The target is NifU-like protein: MQYTEKVMEHFMNPHNVGVIENPSGYGKVGNPSCGDIMEIFIKVEDNIITDVKFRTFGCASAIASSSVSTELIMGKTVDEALALTNKKVVEALGGLPPVKMHCSVLAEEAIKLAIEDYLSKKDKKEEK

The starting antibody Fv, numbered sequentially along each chain, is: VH: QVQLQQWGAGLLKPSETLSLTCAVYGGSISDYLWSWIRQPPGKGLEWIGEILDDGYTNYNPSLKSRVTMSVDTSKNQFSLKVSSVTAADTAVYFCARTNYQILAPDVWGKGTTVTVSS VL: QSVLTQPPSASGTPGQRVSISCSGSSSNLGSSDVWWYQQLPGTAPKLLIFHDSFRPSGVPDRFSGSKSGTSASLAISGLRSEDEADYYCAAWDSSLGARVFGTGTKVTVL

Predicted structure:
Amino acid sequence: MQYTEKVMEHFMNPHNVGVIENPSGYGKVGNPSCGDIMEIFIKVEDNIITDVKFRTFGCASAIASSSVSTELIMGKTVDEALALTNKKVVEALGGLPPVKMHCSVLAEEAIKLAIEDYLSKKDKKEEK
Amino acid sequence: QVQLQQWGAGLLKPSETLSLTCAVYGGSISDYLWSWIRQPPGKGLEWIGEILDDGYTNYNPSLKSRVTMSVDTSKNQFSLKVSSVTAADTAVYFCARTNYQILAPDVWGKGTTVTVSS
Amino acid sequence: QSVLTQPPSASGTPGQRVSISCSGSSSNLGSSDVWWYQQLPGTAPKLLIFHDSFRPSGVPDRFSGSKSGTSASLAISGLRSEDEADYYCAAWDSSLGARVFGTGTKVTVL
């Protein structure tokens, strides 16, 4: 398996590992192709993502994708973060082995779920 | 070093419920996946499932209808129940820890022999 | 039936190299990493290799792993009498939604 230096750096020393107590949004996804489990926690203030944490049980591709994705969305608006694609994640890592491309999709999916969770909670508060 | 000690009833009759417990020493049960794996006499290994302390579970589909796992964080323990056992459930049952970077059982208990009488 | 197939046995003399194959499919080794376990008689399995080729702390570098396509291999160089054991490959199978273990290989030191 050939991983880039960027992938190995993020696998060995992942950024933003952990959980957020009472997050603004939470996303959890399993990948049936490789058995990975990824969780993303976000804090949102004034439509800006102010904190991001993740907890991933996975291969080097999955852990590195989680790690770099937290950096890509930190400080972004909710809409900018929702627009994050797997392609941008792969570019930030300098590429992934073809057989691992599906594992990197977990970060996009988990972030989308975390944002959808935030928006769902926000909409309920505004209805009251 | 993390060590796992396991116990439970070793002799069962058909239709009974298998119940095993695994205690974790030298580490916390939090932030690890915990697994059960079994090995019938003279045969290979079969993964039963895994659990996290937040309620996540994933069971082998071949056993899912009969399997329940649980975590007791206050006792630093996790457990397996297999309902409606038959002779086919006779095996050595292992508990194990899965590290997040390894994503596979990396620390194993010594095993519990379970025999289901005919 | 097992989805990961290994030869039932392999043998060598002390100091030789022994290789064990693990054959799978696109639903397991084609997309999943491979793990290798050693099981000494009467004991629990011990992890030798994770994510195709990494060794846990304490596993000597004479154990090495590789994976290509839907096949994987464990090599034991400098074979020693204490290497006499059963060896299992493992992977995630996406069709089953489960971890799967190979059929096992008994290594004998002659």
């Amino acid at each position: 398996m050939q991983y880039t230096e960027k992938v190995m750096e993020h696998f060995m020393n992942p950024h933003n590992v952990g959980v957020i107590e009472n997050p603004s949004g939470y996303g959890k996804v399993g990948n049936p192709s490789c058995g990975d489990i990824m969780e993303i926690f976000i804090k949102v203030e004034d439509n800006i993502i102010t904190d991001v944490k993740f907890r991933t049980f996975g291969c080097a591709s999955a852990i590195a994708s989680s790690s770099v994705s937290t950096e890509l969305i930190m400080g972004k608006t909710v809409d900018e973060a929702l627009a994050l694609t797997n392609k941008k994640v792969v570019e930030a890592l300098g590429g992934l082995p073809p057989v691992k491309m599906h594992c990197s999709v977990l970060a996009e999916e988990a972030i989308k779920l975390a944002i959808e969770d935030y928006l769902s909670k926000k909409d309920k508060k505004e209805e009251k | 070093q993390v060590q796992l000690q396991q116990w439970g009833a070793g002799l069962l009759k058909p239709s009974e419920t298998l119940s095993l417990t695994c205690a974790v020493y030298g580490g916390s049960i939090s932030d690890y996946l915990w697994s059960w794996i079994r090995q019938p006499p003279g045969k290979g290994l079969e993964w039963i499932g895994e659990i996290l302390d937040d309620g996540y579970t994933n069971y082998n589909p071949s056993l899912k209808s009969r399997v329940t796992m649980s975590v007791d964080t206050s006792k630093n323990q996790f457990s397996l129940k297999v309902s409606s056992v038959t002779a086919a459930d006779t095996a050595v049952y292992f508990c194990a820890r899965t590290n997040y970077q390894i994503l596979a059982p990396d620390v194993w208990g010594k095993g519990t022999t379970v025999t289901v009488s005919s | 039936q097992s989805v990961l197939t290994q030869p039932p046995s392999a043998s060598g003399t002390p100091g030789q190299r022994v290789s064990i194959s693990c054959s799978g499919s696109s639903s397991n080794l084609g997309s999943s990493d491979v793990w290798w376990y050693q099981q000494l008689p009467g004991t629990a399995p011990k992890l030798l290799i994770f994510h195709d080729s990494f060794r846990p702390s304490g596993v000597p570098d004479r154990f090495s792993g590789s994976k290509s396509g839907t096949s994987a291999s464990l090599a034991i160089s400098g074979l020693r009498s204490e290497d006499e054991a059963d060896y299992y490959c493992a992977a995630w199978d996406s069709s089953l939604g489960a971890r799967v273990f190979g059929t096992g290989t008994k290594v004998t030191v002659l």

All structures and binding effects described here are computed predictions rather than measurements.

## Trial 1: VH Q101F

VH Q101, in CDR-H3, hydrogen-bonds to the backbone of target F11 and rests against target F11 and I63. Swapping it for phenylalanine is predicted to destabilize the complex severely, so the starting design remains the baseline.

The variant has no reliable modelled pose, leaving its contacts unknown. Phenylalanine cannot make the side-chain hydrogen bond, and this version of the loop may struggle to accommodate the ring.

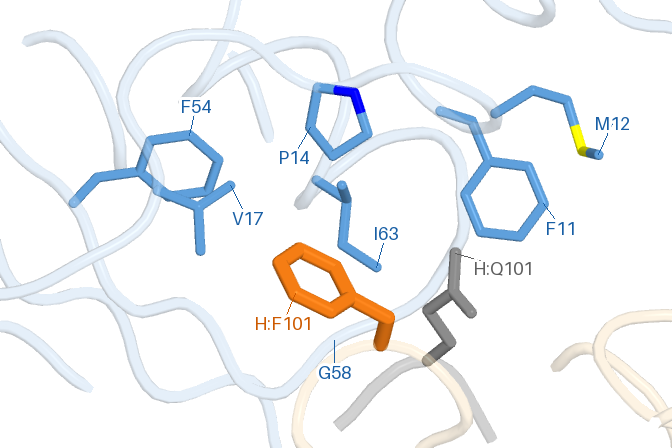
VH Q101F near target F11, M12 and I63, with the old side chain in gray, the new one in orange and target residues in blue. In every panel, a dashed line is a polar contact in that particular model; a bond that most other predictions lack is treated as absent in the text.

## Trial 2: VH L103G

Farther along CDR-H3, VH L103 lies against target F57 and G58. Removing its side chain is predicted to stabilize the complex, and VH L103G joins the baseline.

The glycine only grazes target G58, and VH Y100 loses its backbone hydrogen bond to that residue and its contact with target I63. In exchange, VL D33 gains contact with target C59 and a hydrogen bond to the backbone of target A60, while the backbone of VL S31 bonds to target K100. Losing the leucine's bulk probably lets CDR-L1 settle closer.

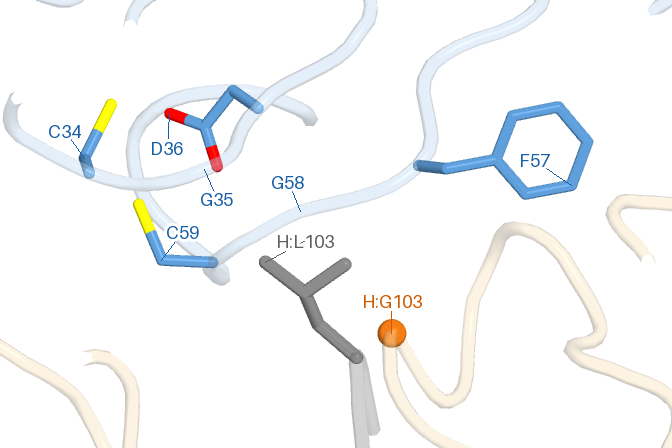
VH L103G beside target F57, G58 and C59.

## Trial 3: VH Q101F with G103 in place

In the new baseline, VH Q101 still touches target F11 and hydrogen-bonds to its backbone. This time, phenylalanine is predicted to leave stability about the same, and it is not kept.

The ring sits against target F11, where aromatic packing may offset the lost bond. The contrast with trial 1 shows that a substitution's predicted cost can depend heavily on a neighbor, here VH position 103.

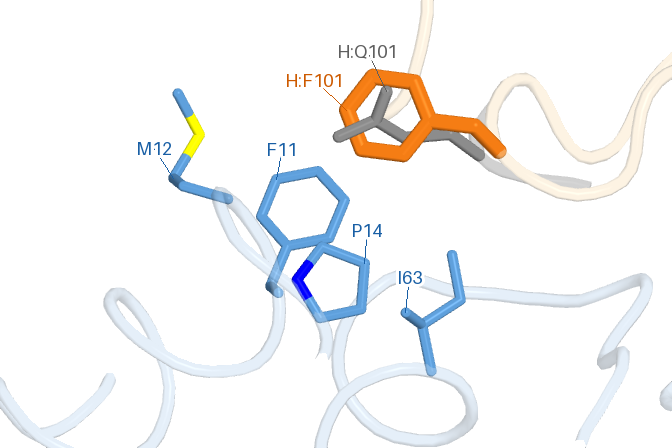
VH Q101F with target F11, M12, P14 and I63.

## Trial 4: VH N99W/Y100W

Two CDR-H3 residues become tryptophan: VH N99, which skims target F57, and VH Y100, which contacts target V17 and F57. Predicted stability hardly moves, and the baseline stands.

VH W99 stays at the margin, while VH W100 adds contacts with target P14 and I63. Elsewhere, a salt bridge between VH D53 and target R55 disappears. The gains and losses may simply cancel.

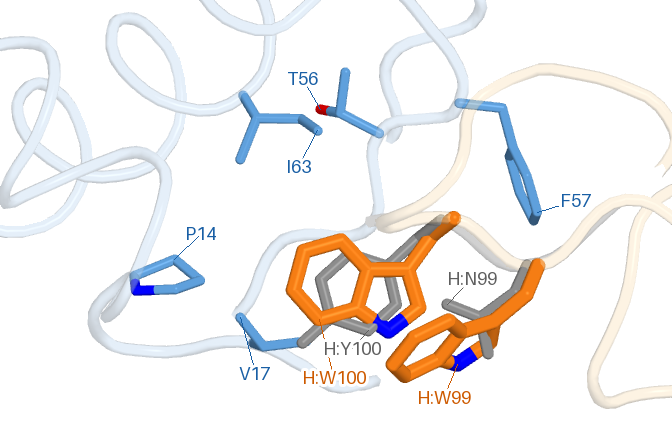
VH N99W/Y100W near target P14, V17, F57 and I63.

## Trial 5: VH L33W/Y100E

VH L33 in CDR-H1, nestled against target I37 and F57, becomes tryptophan. VH Y100, next to target V17 and F57, becomes glutamate. Together they are predicted to destabilize the complex greatly, and both are dropped.

The binder can no longer be placed with confidence. Tryptophan may crowd a patch that suits leucine, but neither substitution is tested alone, so the glutamate could also be responsible.

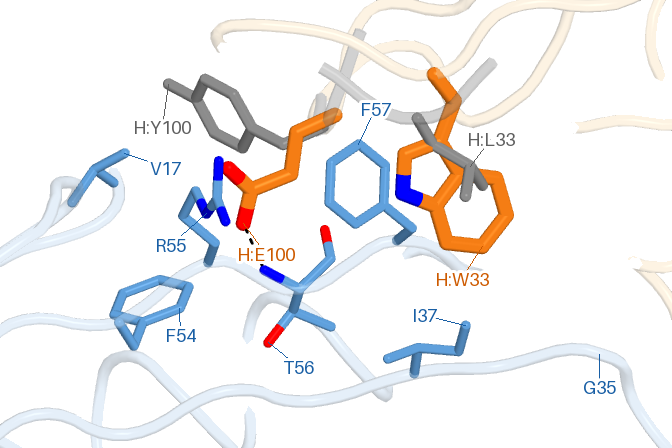
VH L33W/Y100E among target V17, I37, R55 and F57.

## Trial 6: VH S30Q

VH S30, in CDR-H1, uses its backbone to hydrogen-bond to target R55. Glutamine here is predicted to have little effect on stability, so serine stays.

The same bond forms in the variant. Because the main chain supplies it, the choice of side chain probably matters little.

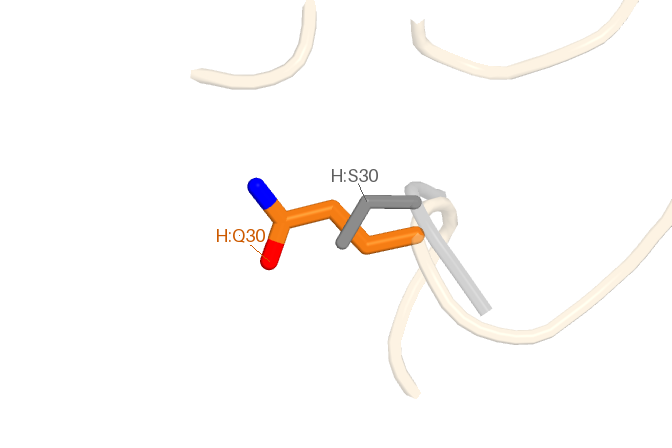
VH S30Q, with no target residue near enough to be drawn.

## Trial 7: VH Q101F/VL S32R

Phenylalanine again replaces VH Q101, the partner of target F11, while arginine replaces VL S32, a CDR-L1 residue that just brushes target K100. The pair is predicted to stabilize the complex, and both substitutions carry forward.

VH F101 contacts target F11 and M12. VL R32 hydrogen-bonds to target H102 and to the backbones of target S33 and C34, and lies along target C34, C59 and H102. The salt bridge from VH D53 to target R55 is lost. Since VH Q101F alone is neutral on the same baseline, the arginine probably drives the gain, reaching hydrogen-bond acceptors too distant for serine.

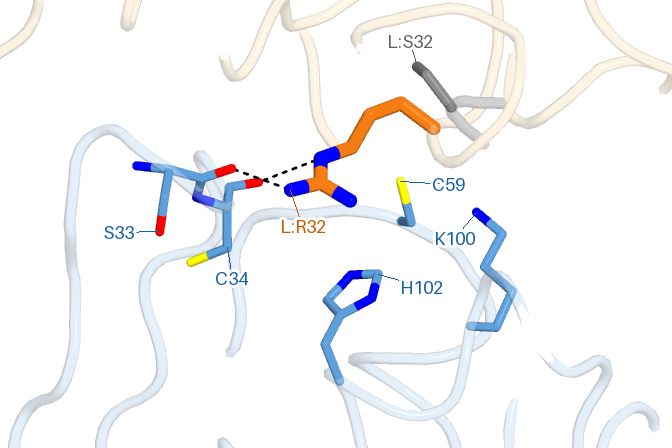
VL S32R with target S33, C34, C59 and H102.

## Trial 8: VL F54R

VL F54, in CDR-L2, leans on the target's helical residues M8, F11 and M12. An arginine in its place is predicted to destabilize the complex, so the baseline keeps phenylalanine.

VL R54 still meets target F11 and M12 but loses target M8. VL R32 also gives up its bond to target S33 and its packing against target H102. This greasy patch likely prefers an aromatic ring to a charged group.

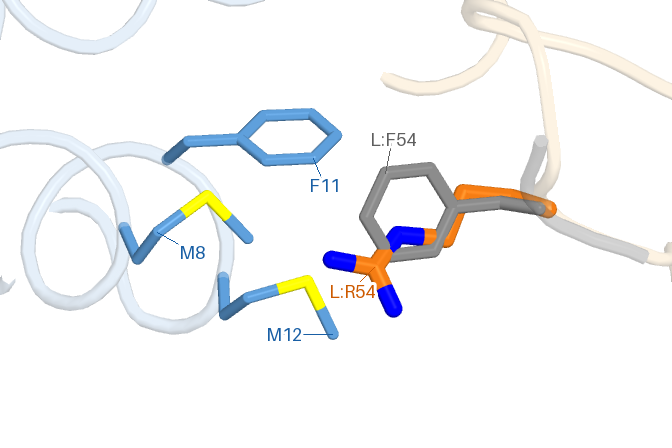
VL F54R beside target M8, F11 and M12.

## Trial 9: VH F101V/VL S31Y

VH F101, which contacts target F11 and M12, shrinks to valine. VL S31 in CDR-L1, whose backbone bonds to target K100, grows to tyrosine. The combination is predicted to destabilize the complex sharply and is set aside.

Valine makes only glancing contact with target F11 and I63. Tyrosine keeps the backbone bond and reaches target V99 and H102, but VL R32 loses its hydrogen bonds to target S33 and H102 and its packing against target C34. Thinner packing, a disturbed arginine or both could explain the result.

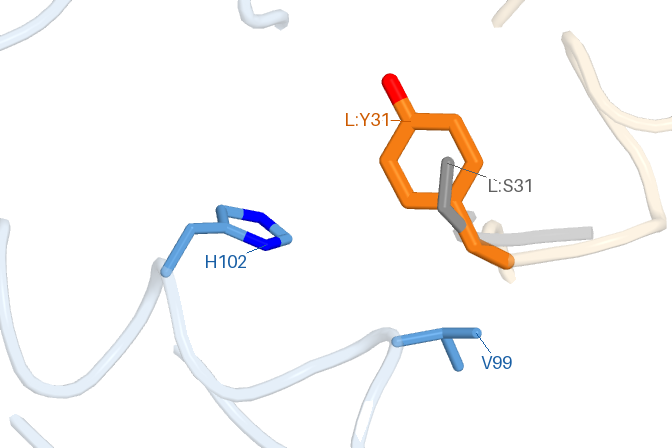
VL S31Y next to target V99 and H102.

## Trial 10: VL D33F

VL D33, in CDR-L1, forms a salt bridge with target K100, hydrogen-bonds to the backbone of target A60 and touches target C59. Phenylalanine is predicted to destabilize the complex heavily, and aspartate remains.

No dependable pose emerges for this variant. A bulky nonpolar ring can make neither the salt bridge nor the hydrogen bond, which probably accounts for the loss.

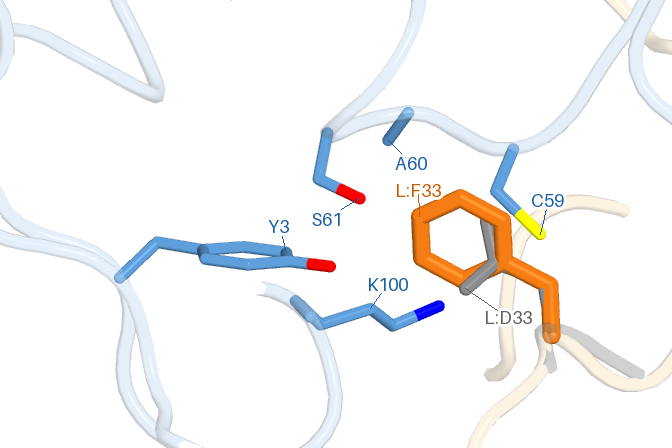
VL D33F, laid onto the earlier design's pose, near target C59, A60 and K100.

## Trial 11: VL W92Y/G97R

Both positions sit in CDR-L3. VL W92 hydrogen-bonds to the backbone of target P32 and covers target P32, C34 and G35, while VL G97 scarcely reaches target P32. Changing them to tyrosine and arginine is predicted to destabilize the complex, and neither is kept.

Tyrosine preserves the tryptophan's interactions, and arginine settles against target P32. VH L52 gains contact with target I37 and VL R99 bonds to the backbone of target G35, while VL R32 loses its packing against target H102. These contacts do not readily explain the outcome.

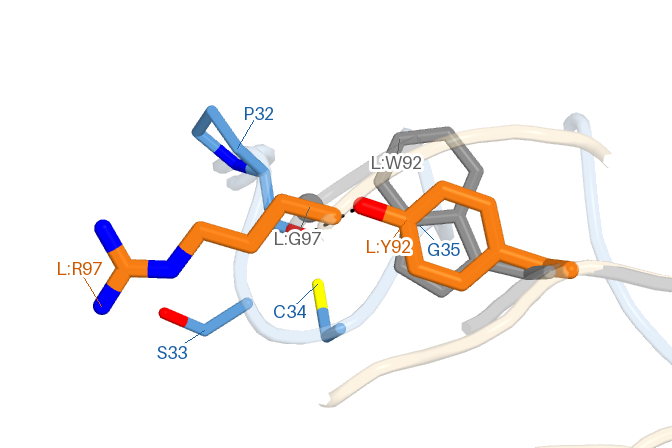
VL W92Y/G97R along target P32, S33, C34 and G35.

## Trial 12: VH Y56K

VH Y56, in CDR-H2, lies across the target's strand residues K28 and I37. Lysine at this position is predicted to destabilize the complex, leaving the baseline unchanged.

Its positive charge sits close to that of target K28, and repulsion may shift the interface. VH L33 loses target I37, VH L52 loses target F57, and VH S30 loses its bond to target R55. New interactions of VH D31 with target R55 and VH N58 with target P32 apparently fail to compensate.

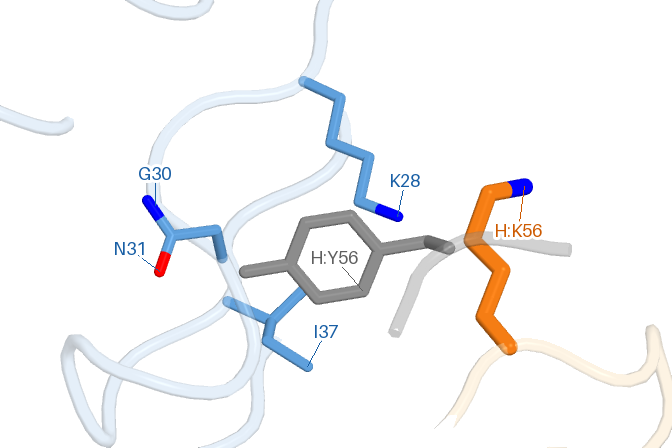
VH Y56K near target K28 and I37.

## Trial 13: VH Y100D

Back in CDR-H3, VH Y100 rests on target V17 and F57. Aspartate here is predicted to stabilize the complex and becomes part of the baseline.

VH D100 keeps contact with target F57 and trades target V17 for R55, while VL R32 loses its packing against target H102. A negative charge near target R55 is plausibly favorable, although no salt bridge is modelled. Glutamate is also acidic, but in trial 5 it comes with VH L33W, which obscures its own effect.

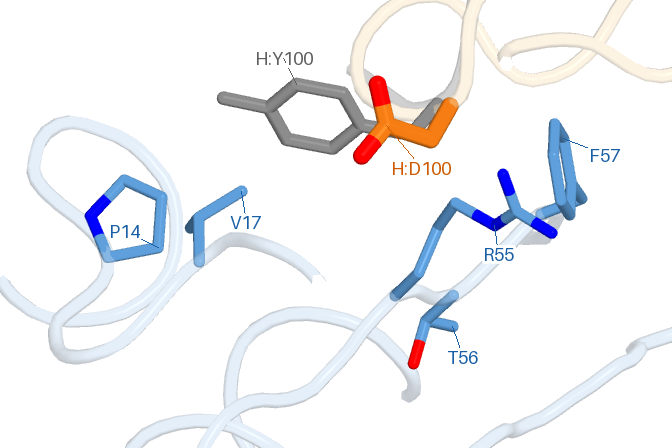
VH Y100D with target V17, R55 and F57.

## Trial 14: VH E50M

VH E50, in CDR-H2, makes only faint contact with target I37. Replacing it with methionine is predicted to destabilize the complex, so glutamate stays.

Methionine merely skirts target G35 and I37, and such marginal contacts offer no clear reason for the loss.

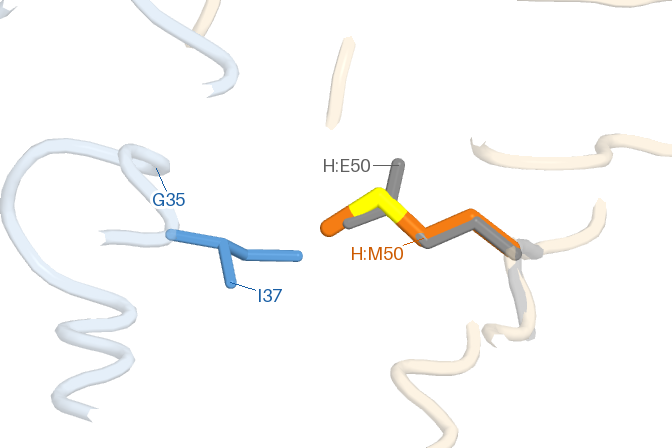
VH E50M beside target G35 and I37.

## The final design

The best design of the series comes from trial 13 and carries VH Y100D/Q101F/L103G and VL S32R. Its complex is predicted to be far more stable than that of the starting Fv.

Its sequence is: VH: QVQLQQWGAGLLKPSETLSLTCAVYGGSISDYLWSWIRQPPGKGLEWIGEILDDGYTNYNPSLKSRVTMSVDTSKNQFSLKVSSVTAADTAVYFCARTNDFIGAPDVWGKGTTVTVSS VL: QSVLTQPPSASGTPGQRVSISCSGSSSNLGSRDVWWYQQLPGTAPKLLIFHDSFRPSGVPDRFSGSKSGTSASLAISGLRSEDEADYYCAAWDSSLGARVFGTGTKVTVL

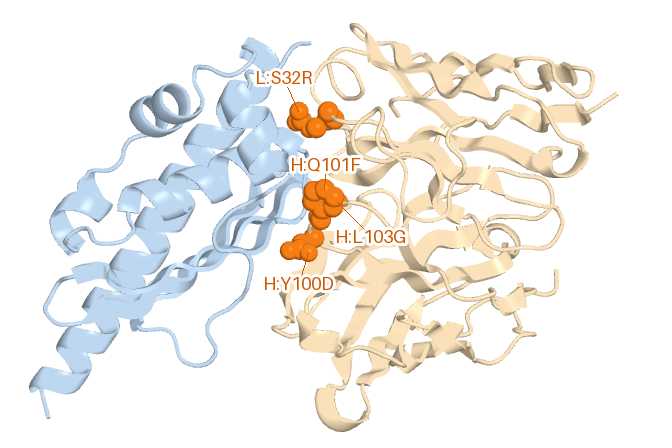
The whole final complex, with the target in pale blue, the binder in pale orange and the side chains that differ from the start as orange spheres.

## What this target wants

The predictions favor polar side chains in CDR-L1: a long hydrogen-bond donor, VL R32, for the backbone of target S33 and C34, and a short acid, VL D33, for target A60 and K100. In CDR-H3, they favor aspartate at VH 100, near target R55, and glycine at VH 103, which seems to make room for the light chain's contacts.

Hydrophobic residues carry much of the remaining modelled interface. VL F54 covers the target helix at M8, F11 and M12, joined by VH F101, which is tolerated once VH G103 is present. VH L33, L52 and Y56 cover target I37 and F57, and VL W92 lies over target C34 and G35.

The predictions argue against positive charge at VL 54 or VH 56, and against replacing the acids with phenylalanine at VL 33 or methionine at VH 50. VH L33W/Y100E, VH F101V/VL S31Y and VL W92Y/G97R are disfavored as pairs. Adding bulk or contacts does not, on its own, reliably improve predicted binding.